# Remodelling a nanobody interface on acylphosphatase

The target was an acylphosphatase from a Chloroflexota bacterium, a member of a family of small enzymes that hydrolyse acyl phosphates. All structures and binding outcomes described here were computed, not measured.

Target sequence: MEIGETAQLEAVVYGQVQGVYFRLHTRHKALGLGLVGYVENRPDGSVHVLAQGEEDDLRSLLAWLQHGPDLARVTAVDVTWSRTGRGYARFEVHE

The binder was a nanobody, a single antibody domain that contacts its target mainly through three loops, CDR1 to CDR3. Residues are numbered sequentially along each chain.

Starting nanobody sequence: QVQLVESGGGVVQTGDSLMLSCTVSGHNFSRNLMGWFRQTPRKQREFVAAITSNEIVKIYGNSVKGRFTVSRDNAKNMVYLRMNSLKPEDTAVYFCAVQALDSFYFPDEEYYAYWGQGTQVTVSS

## The starting pose

In the modelled complex, the nanobody lay across one strand and one helix of the target. Its CDR2 and the framework residues just after it ran alongside the target strand V74 to S82. I56, K58 and Y60 formed backbone-to-backbone hydrogen bonds with V77, V79 and W81. Between them, the side chains of I56, V57 and I59 met A76, the helix residues L62 and Q66, and V79, respectively. Further along the framework, N62 packed against T80 and S82, while K65 formed a salt bridge with the target's E10.

CDR3 covered the rest. F104 rested on R59, A63 and Q66 of the helix, and Y105 on R59. F106 and P107 both packed against the target's W81, and the acidic D108 sat near the acidic E55. This design was the first baseline.

## The CDR3 aromatics and position 56

In trial 1, Y105R and F106I were made together in CDR3. The double variant was a far poorer predicted binder than the baseline, which was kept. Y105 had packed on the target's R59; R105 still did, and it gained a salt bridge with D56, but its positive charge now lay close to that of R59. F106 had packed on W81, whereas I106 made no steady contact. Loss of the aromatic contact with W81 probably contributed, though the two replacements were not separated.

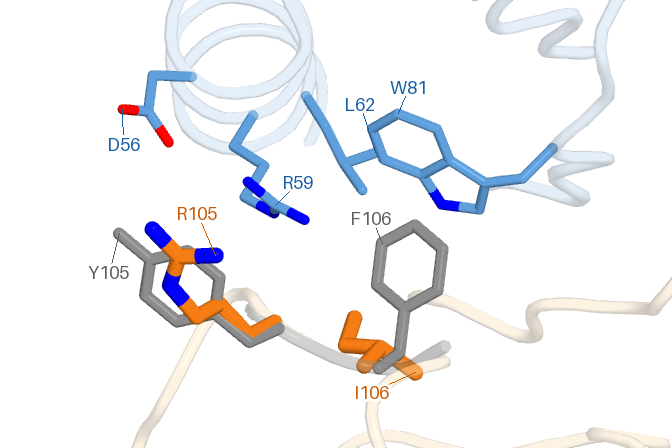
Y105R and F106I near target residues D56, R59, L62 and W81, with the old side chains in gray, the new ones in orange and the target's residues in blue. Here and below, any dashes link polar atoms that lie close in one sampled model; the text counts only contacts that most of the models share.

Trial 2 combined I56K in CDR2 with F106Y in CDR3. This pair, too, underperformed the baseline by a wide margin in silico, and the baseline stood. I56 had packed on A76. K56 kept the backbone pairing with V77, packed on T75 and reached the backbone of Q66 with its side chain. Y106 lost the W81 contact and only grazed R59 and L62. The added polarity at both positions may have weakened nonpolar packing, but neither replacement can be blamed alone.

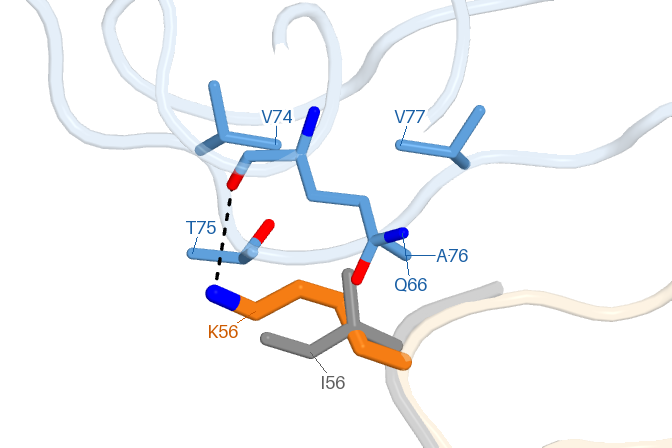
I56K beside target residues Q66, V74, T75, A76 and V77.

Trial 3 paired I56H with Y105F. It was again a far poorer predicted binder, and the baseline was unchanged. H56 retained its backbone bonds to V77 but lost the isoleucine's contact with A76. F105 moved onto W81 while F106 shifted from W81 to R59, and V57 and F104 lost their contacts with L62 and R59. The polar histidine was probably a weaker partner for A76, although the CDR3 rearrangement may have mattered as much.

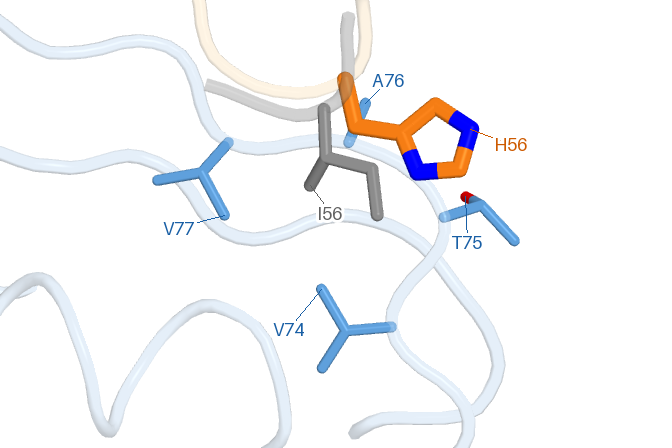
I56H beside target residues V74, T75, A76 and V77.

## CDR3 packing and position 59

In trial 4, F104L and F106W were introduced together. In silico the variant performed level with the baseline, which was retained. L104 packed on R59, L62 and A63, giving up Q66, and its backbone formed a hydrogen bond to R59. W106 kept the contact with W81 and added R59 and L62. Both new side chains were still large and nonpolar, which may explain why the exchange was tolerated.

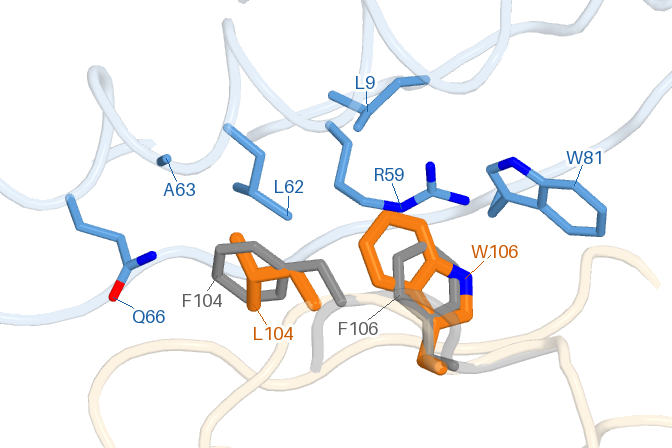
F104L and F106W near target residues L9, R59, L62, A63, Q66 and W81.

Trial 5 placed two arginines, I59R in CDR2 and P107R in CDR3. The result was a far poorer predicted binder, and the baseline remained in place. I59 had packed on V79 and P107 on W81; for the arginines, the model gave no placement that could be trusted. A plausible reason is that long, charged side chains replaced two nonpolar contacts, but the shares of the two positions are unknown.

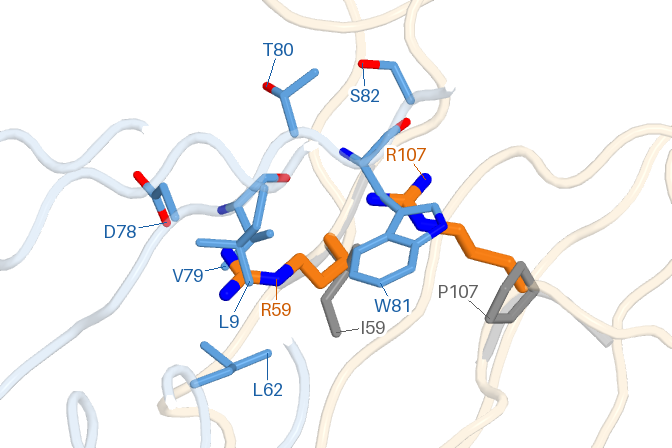
I59R and P107R laid onto the earlier design's pose, with target residues L9, L62, D78, V79, T80, W81 and S82.

## Position 58 on the CDR2 strand

Trial 6 joined K58N to Y105Q. The pair was neither a better nor a poorer predicted binder, so the baseline did not change. Both K58 and N58 held their backbone hydrogen bonds to V77 and V79, and N58 added one to D78. Q105 still packed on R59 and also formed a hydrogen bond to it. These polar contacts may have offset what the lysine and tyrosine had supplied.

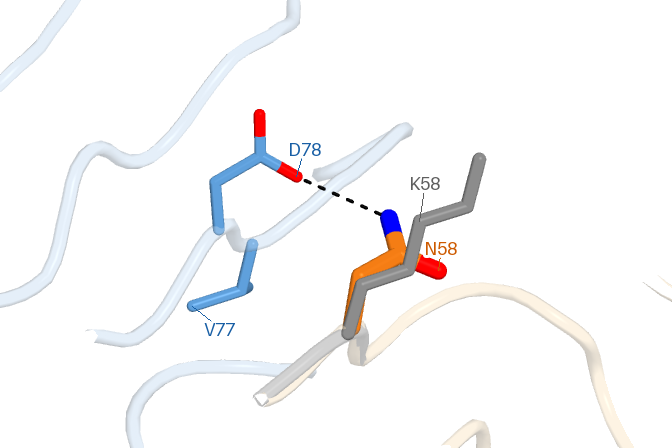
K58N beside target residues V77 and D78.

In trial 7, I56V and K58V were made together in CDR2. The variant was a far poorer predicted binder and was set aside. V56 still packed on A76, V58 packed on D78, and the backbone pairing of both survived. F104 even gained a backbone hydrogen bond to R59, and D108 a salt bridge with the same residue. The contacts therefore do not account for so large a drop.

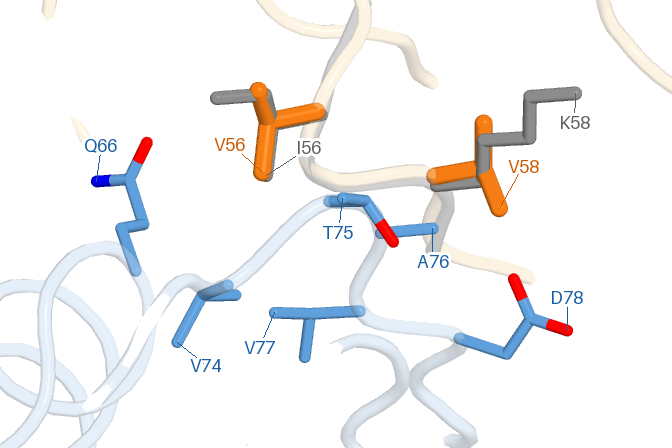
I56V and K58V near target residues Q66, V74, T75, A76, V77 and D78.

## The charged end of CDR3

Trial 8 combined L101G with D108K, both in CDR3. The double variant was a better predicted binder and became the new baseline. Neither L101 nor G101 had a steady contact with the target. At 108, an acid facing the acidic E55 gave way to a lysine that formed a salt bridge with it, though K108 also lay near the positively charged R83. Y105 now reached L62, Q66 and W81 as well as R59. Turning a repulsion into an attraction is the likely reason, but any effect of G101 was not isolated.

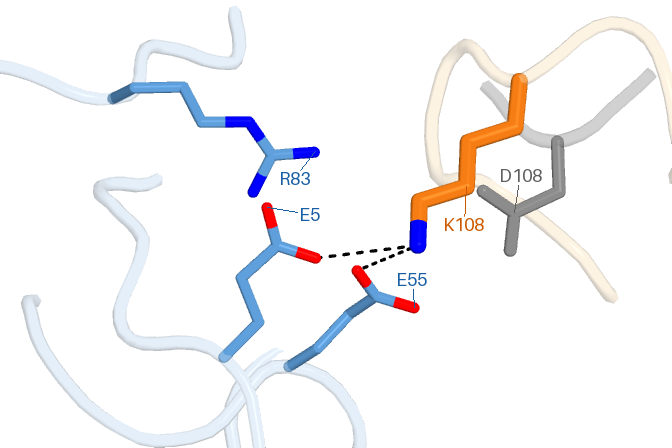
D108K near target residues E5, E55 and R83.

## CDR2 between strand and helix

In trial 9, K58Q was the only replacement. It was a far poorer predicted binder than the new baseline, which was kept. Q58 showed the same backbone hydrogen bonds to V77 and V79 as K58, and no other contact changed. The contacts leave this result unexplained; loss of the positive charge alone is not a sufficient account, since K58N had been tolerated in its own pairing.

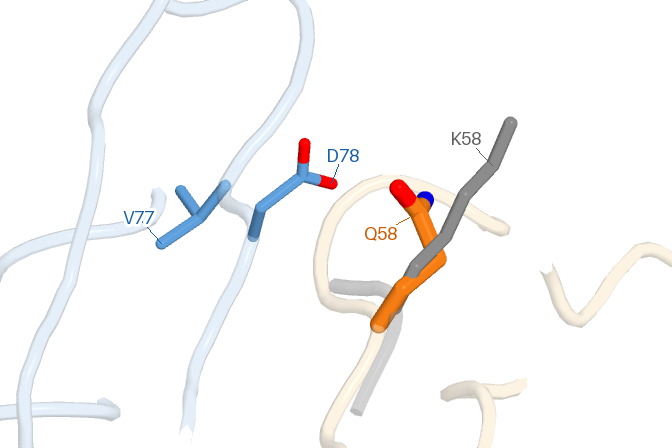
K58Q beside target residues V77 and D78.

Trial 10 brought together I56R and Y105V. Its predicted binding matched that of the baseline, which stayed. I56 had packed on Q66 and A76; R56 instead used its side chain to hydrogen bond to the backbones of Q66 and V74, and kept the pairing with V77. V105 held L62 and the backbone bond to W81 but lost R59 and Q66. The arginine's new hydrogen bonds may have compensated for the lost packing.

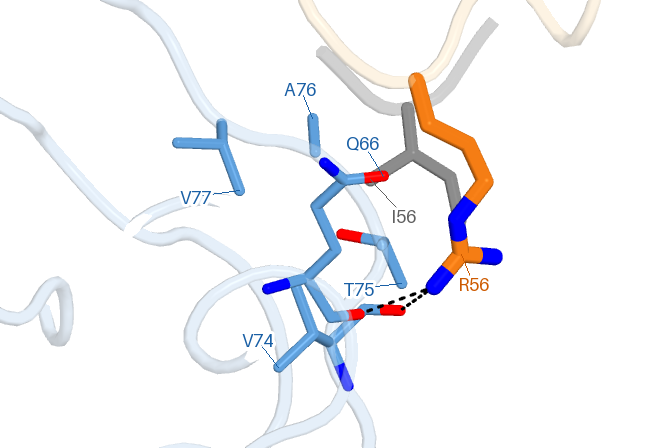
I56R beside target residues Q66, V74, T75, A76 and V77.

In trial 11, N54S and V57L were made in CDR2. This pair was a poorer predicted binder, by a clear but not extreme margin, and the baseline held. Both N54 and S54 merely brushed Q66. L57 exchanged V57's contact with L62 for V77 and V79, while Y105 lost its contacts with L62, Q66 and the W81 backbone bond. Extra backbone pairing of Y60 and N62 with W81 did not make up the difference. The bulkier leucine may have disturbed the fit, though N54S was not tested apart.

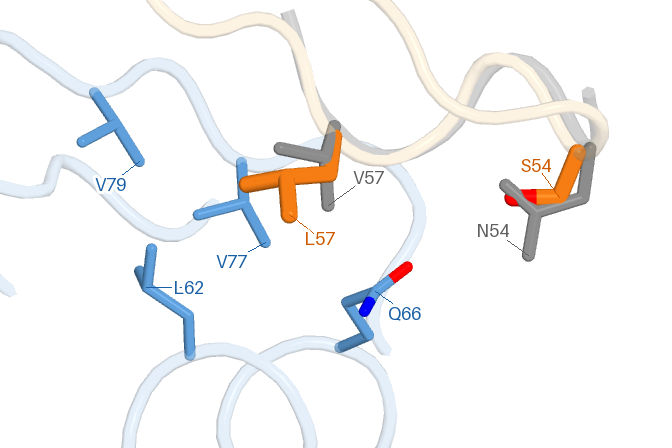
V57L and N54S near target residues L62, Q66, V77 and V79.

Trial 12 tested I56E alone. The variant was a far poorer predicted binder, leaving the baseline as it was. I56 had packed on Q66 and A76 and paired with V77, but E56 could not be placed with confidence. The probable cause is that a negative charge replaced a nonpolar side chain without a dependable new partner.

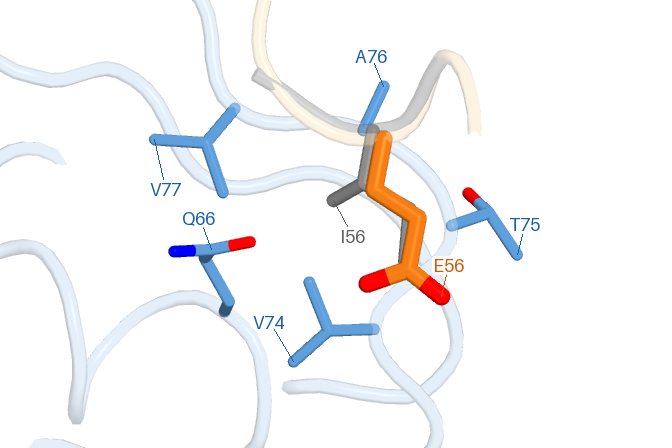
I56E laid onto the earlier design's pose, with target residues Q66, V74, T75, A76 and V77.

Trial 13 joined V57T in CDR2 to Y105Q in CDR3. It underperformed the baseline heavily in silico and was not carried forward. T57 kept L62 and formed a hydrogen bond to Q66 in place of packing on it. Q105 lost almost everything Y105 had held, leaving only a marginal touch on W81, and F104's added contacts with L62, A63 and Q66 did not compensate. The loss at 105 probably hurt, but the threonine's share is unknown.

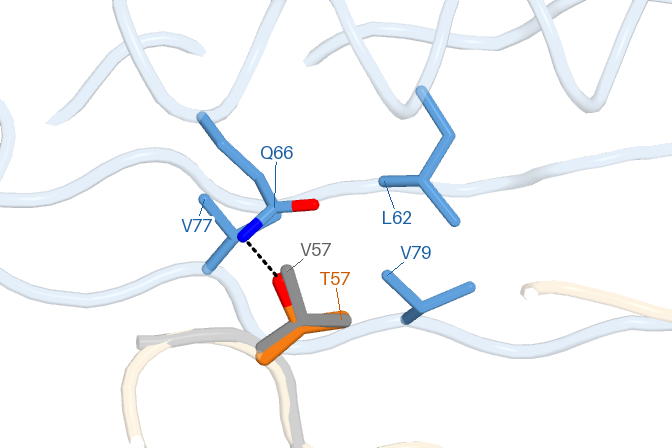
V57T beside target residues L62, Q66, V77 and V79.

## Positions 104 and 107 in CDR3

In trial 14, F104Y and P107R were introduced together. The variant was a far poorer predicted binder, and the baseline was retained. On paper the contacts looked richer: Y104 packed on R59, L62 and A63 and hydrogen bonded to Q66, while R107 formed a salt bridge with E55 and still packed on W81. Y105 lost L62 and Q66 but gained D56. This contact pattern does not explain the decline.

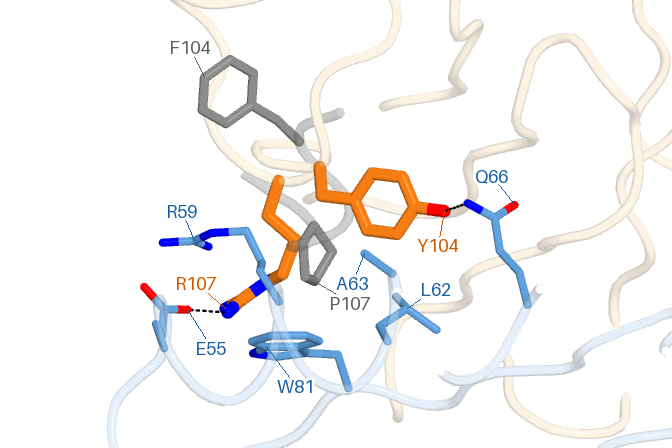
F104Y and P107R near target residues E55, R59, L62, A63, Q66 and W81.

Trial 15 made one replacement, F104P. It outperformed the baseline in silico and took its place. F104 had packed on R59; P104 packed on L62, and its backbone formed a hydrogen bond to W81. V57 moved from L62 to V79, and Y105 gave up L62 and Q66. The smaller side chain may have let CDR3 settle differently against the helix.

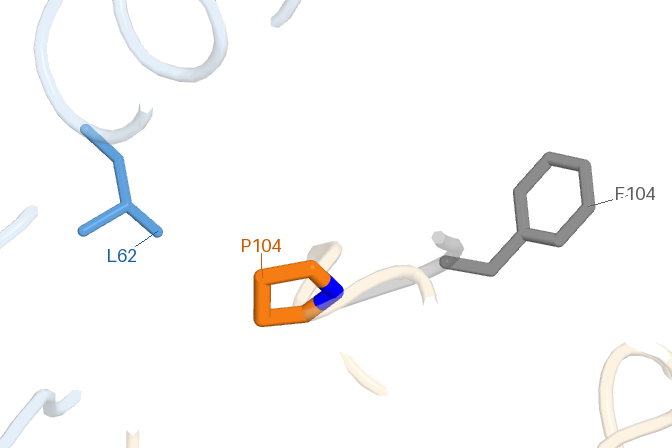
F104P beside target residue L62, with the old binder laid onto the new pose.

Trial 16 changed P107N alone. The variant was on a par with the baseline as a predicted binder, and the baseline was kept. P107 had packed on W81, whereas N107 formed a hydrogen bond to R59. V57 regained L62, but P104 lost it. A polar contact with R59 probably balanced the lost packing on W81.

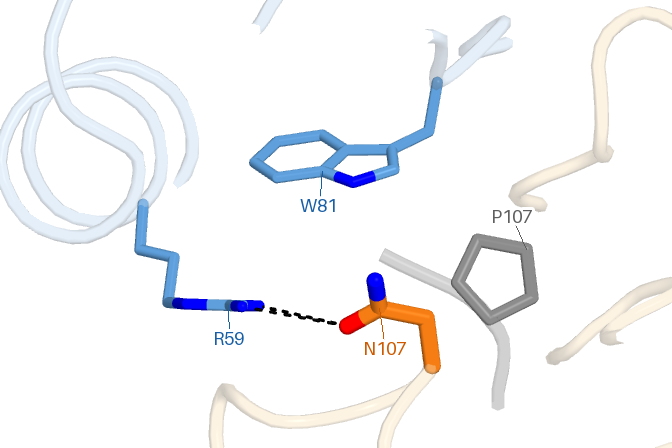
P107N near target residues R59 and W81.

In trial 17, P104L was combined with P107N. The pair was a better predicted binder than the baseline and replaced it. L104 packed on L62 and A63, with a backbone hydrogen bond to R59, and N107 again hydrogen bonded to R59. V57 returned to L62, and Y60 and N62 paired with the backbone of W81. Since P107N alone had brought no gain, the leucine, with its larger nonpolar surface on the helix, probably supplied the improvement in this setting.

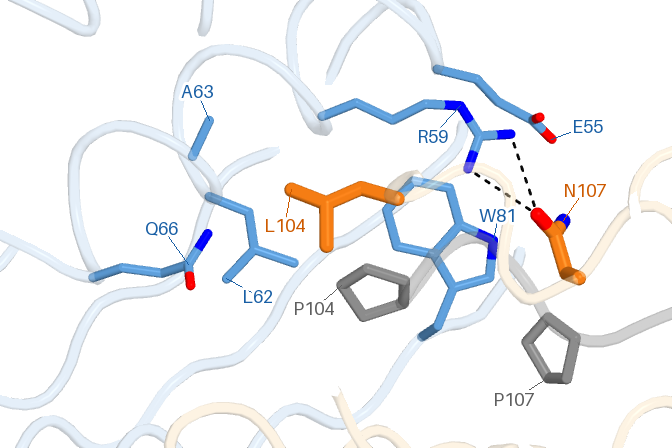
P104L and P107N near target residues E55, R59, L62, A63, Q66 and W81.

The trial 17 variant was the overall best, a far better predicted binder than the starting design. It carried L101G, F104L, P107N and D108K.

Final nanobody sequence: QVQLVESGGGVVQTGDSLMLSCTVSGHNFSRNLMGWFRQTPRKQREFVAAITSNEIVKIYGNSVKGRFTVSRDNAKNMVYLRMNSLKPEDTAVYFCAVQAGDSLYFNKEEYYAYWGQGTQVTVSS

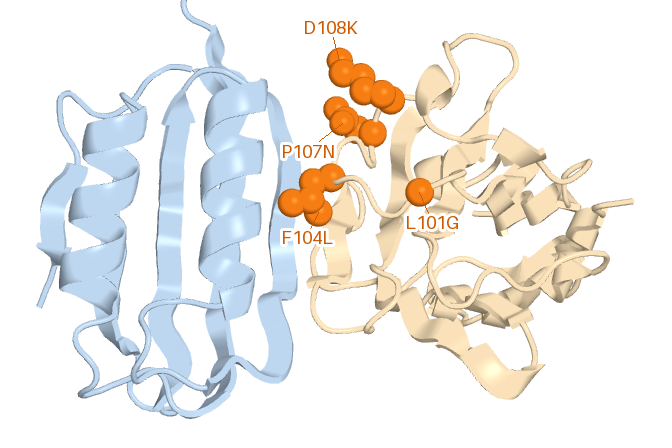
The whole final complex, with the target in pale blue, the binder in pale orange and the side chains that differ from the start as orange spheres.

## What this target asks of a binder

The predictions favored a CDR2 strand that paired its backbone with V77, V79 and W81 of the target, but that pairing was not enough: several far poorer variants kept it. At 56 they favored isoleucine. Glutamate failed alone, and lysine, histidine and valine failed in pairs; only arginine, paired with Y105V, held level. Valine at 57 and isoleucine at 59 were also best left nonpolar and unchanged, although their replacements were tested only in company. Lysine at 58 was the safest choice, for reasons the contacts do not reveal.

In CDR3, position 106 called for a large, nonpolar aromatic to cover W81: tryptophan was tolerated, while isoleucine and tyrosine appeared in far poorer pairs. Position 104 suited a compact nonpolar residue against L62 and A63, with leucine favored once N107 was present. Position 105 was more forgiving, and its tyrosine ended up contacting D56 and R59. At 107, asparagine could replace proline by bonding to R59, whereas arginine appeared only in far poorer pairs. At 108, a positive charge suited E55, though L101G accompanied that change.

Framework residues Y60, N62 and K65 were never varied, so their value is inferred from contacts alone, including the salt bridge between K65 and E10. Overall, the predictions favored nonpolar packing on W81 and the helix, a positive charge opposite E55, and caution with charged side chains at 56, 59 and 107.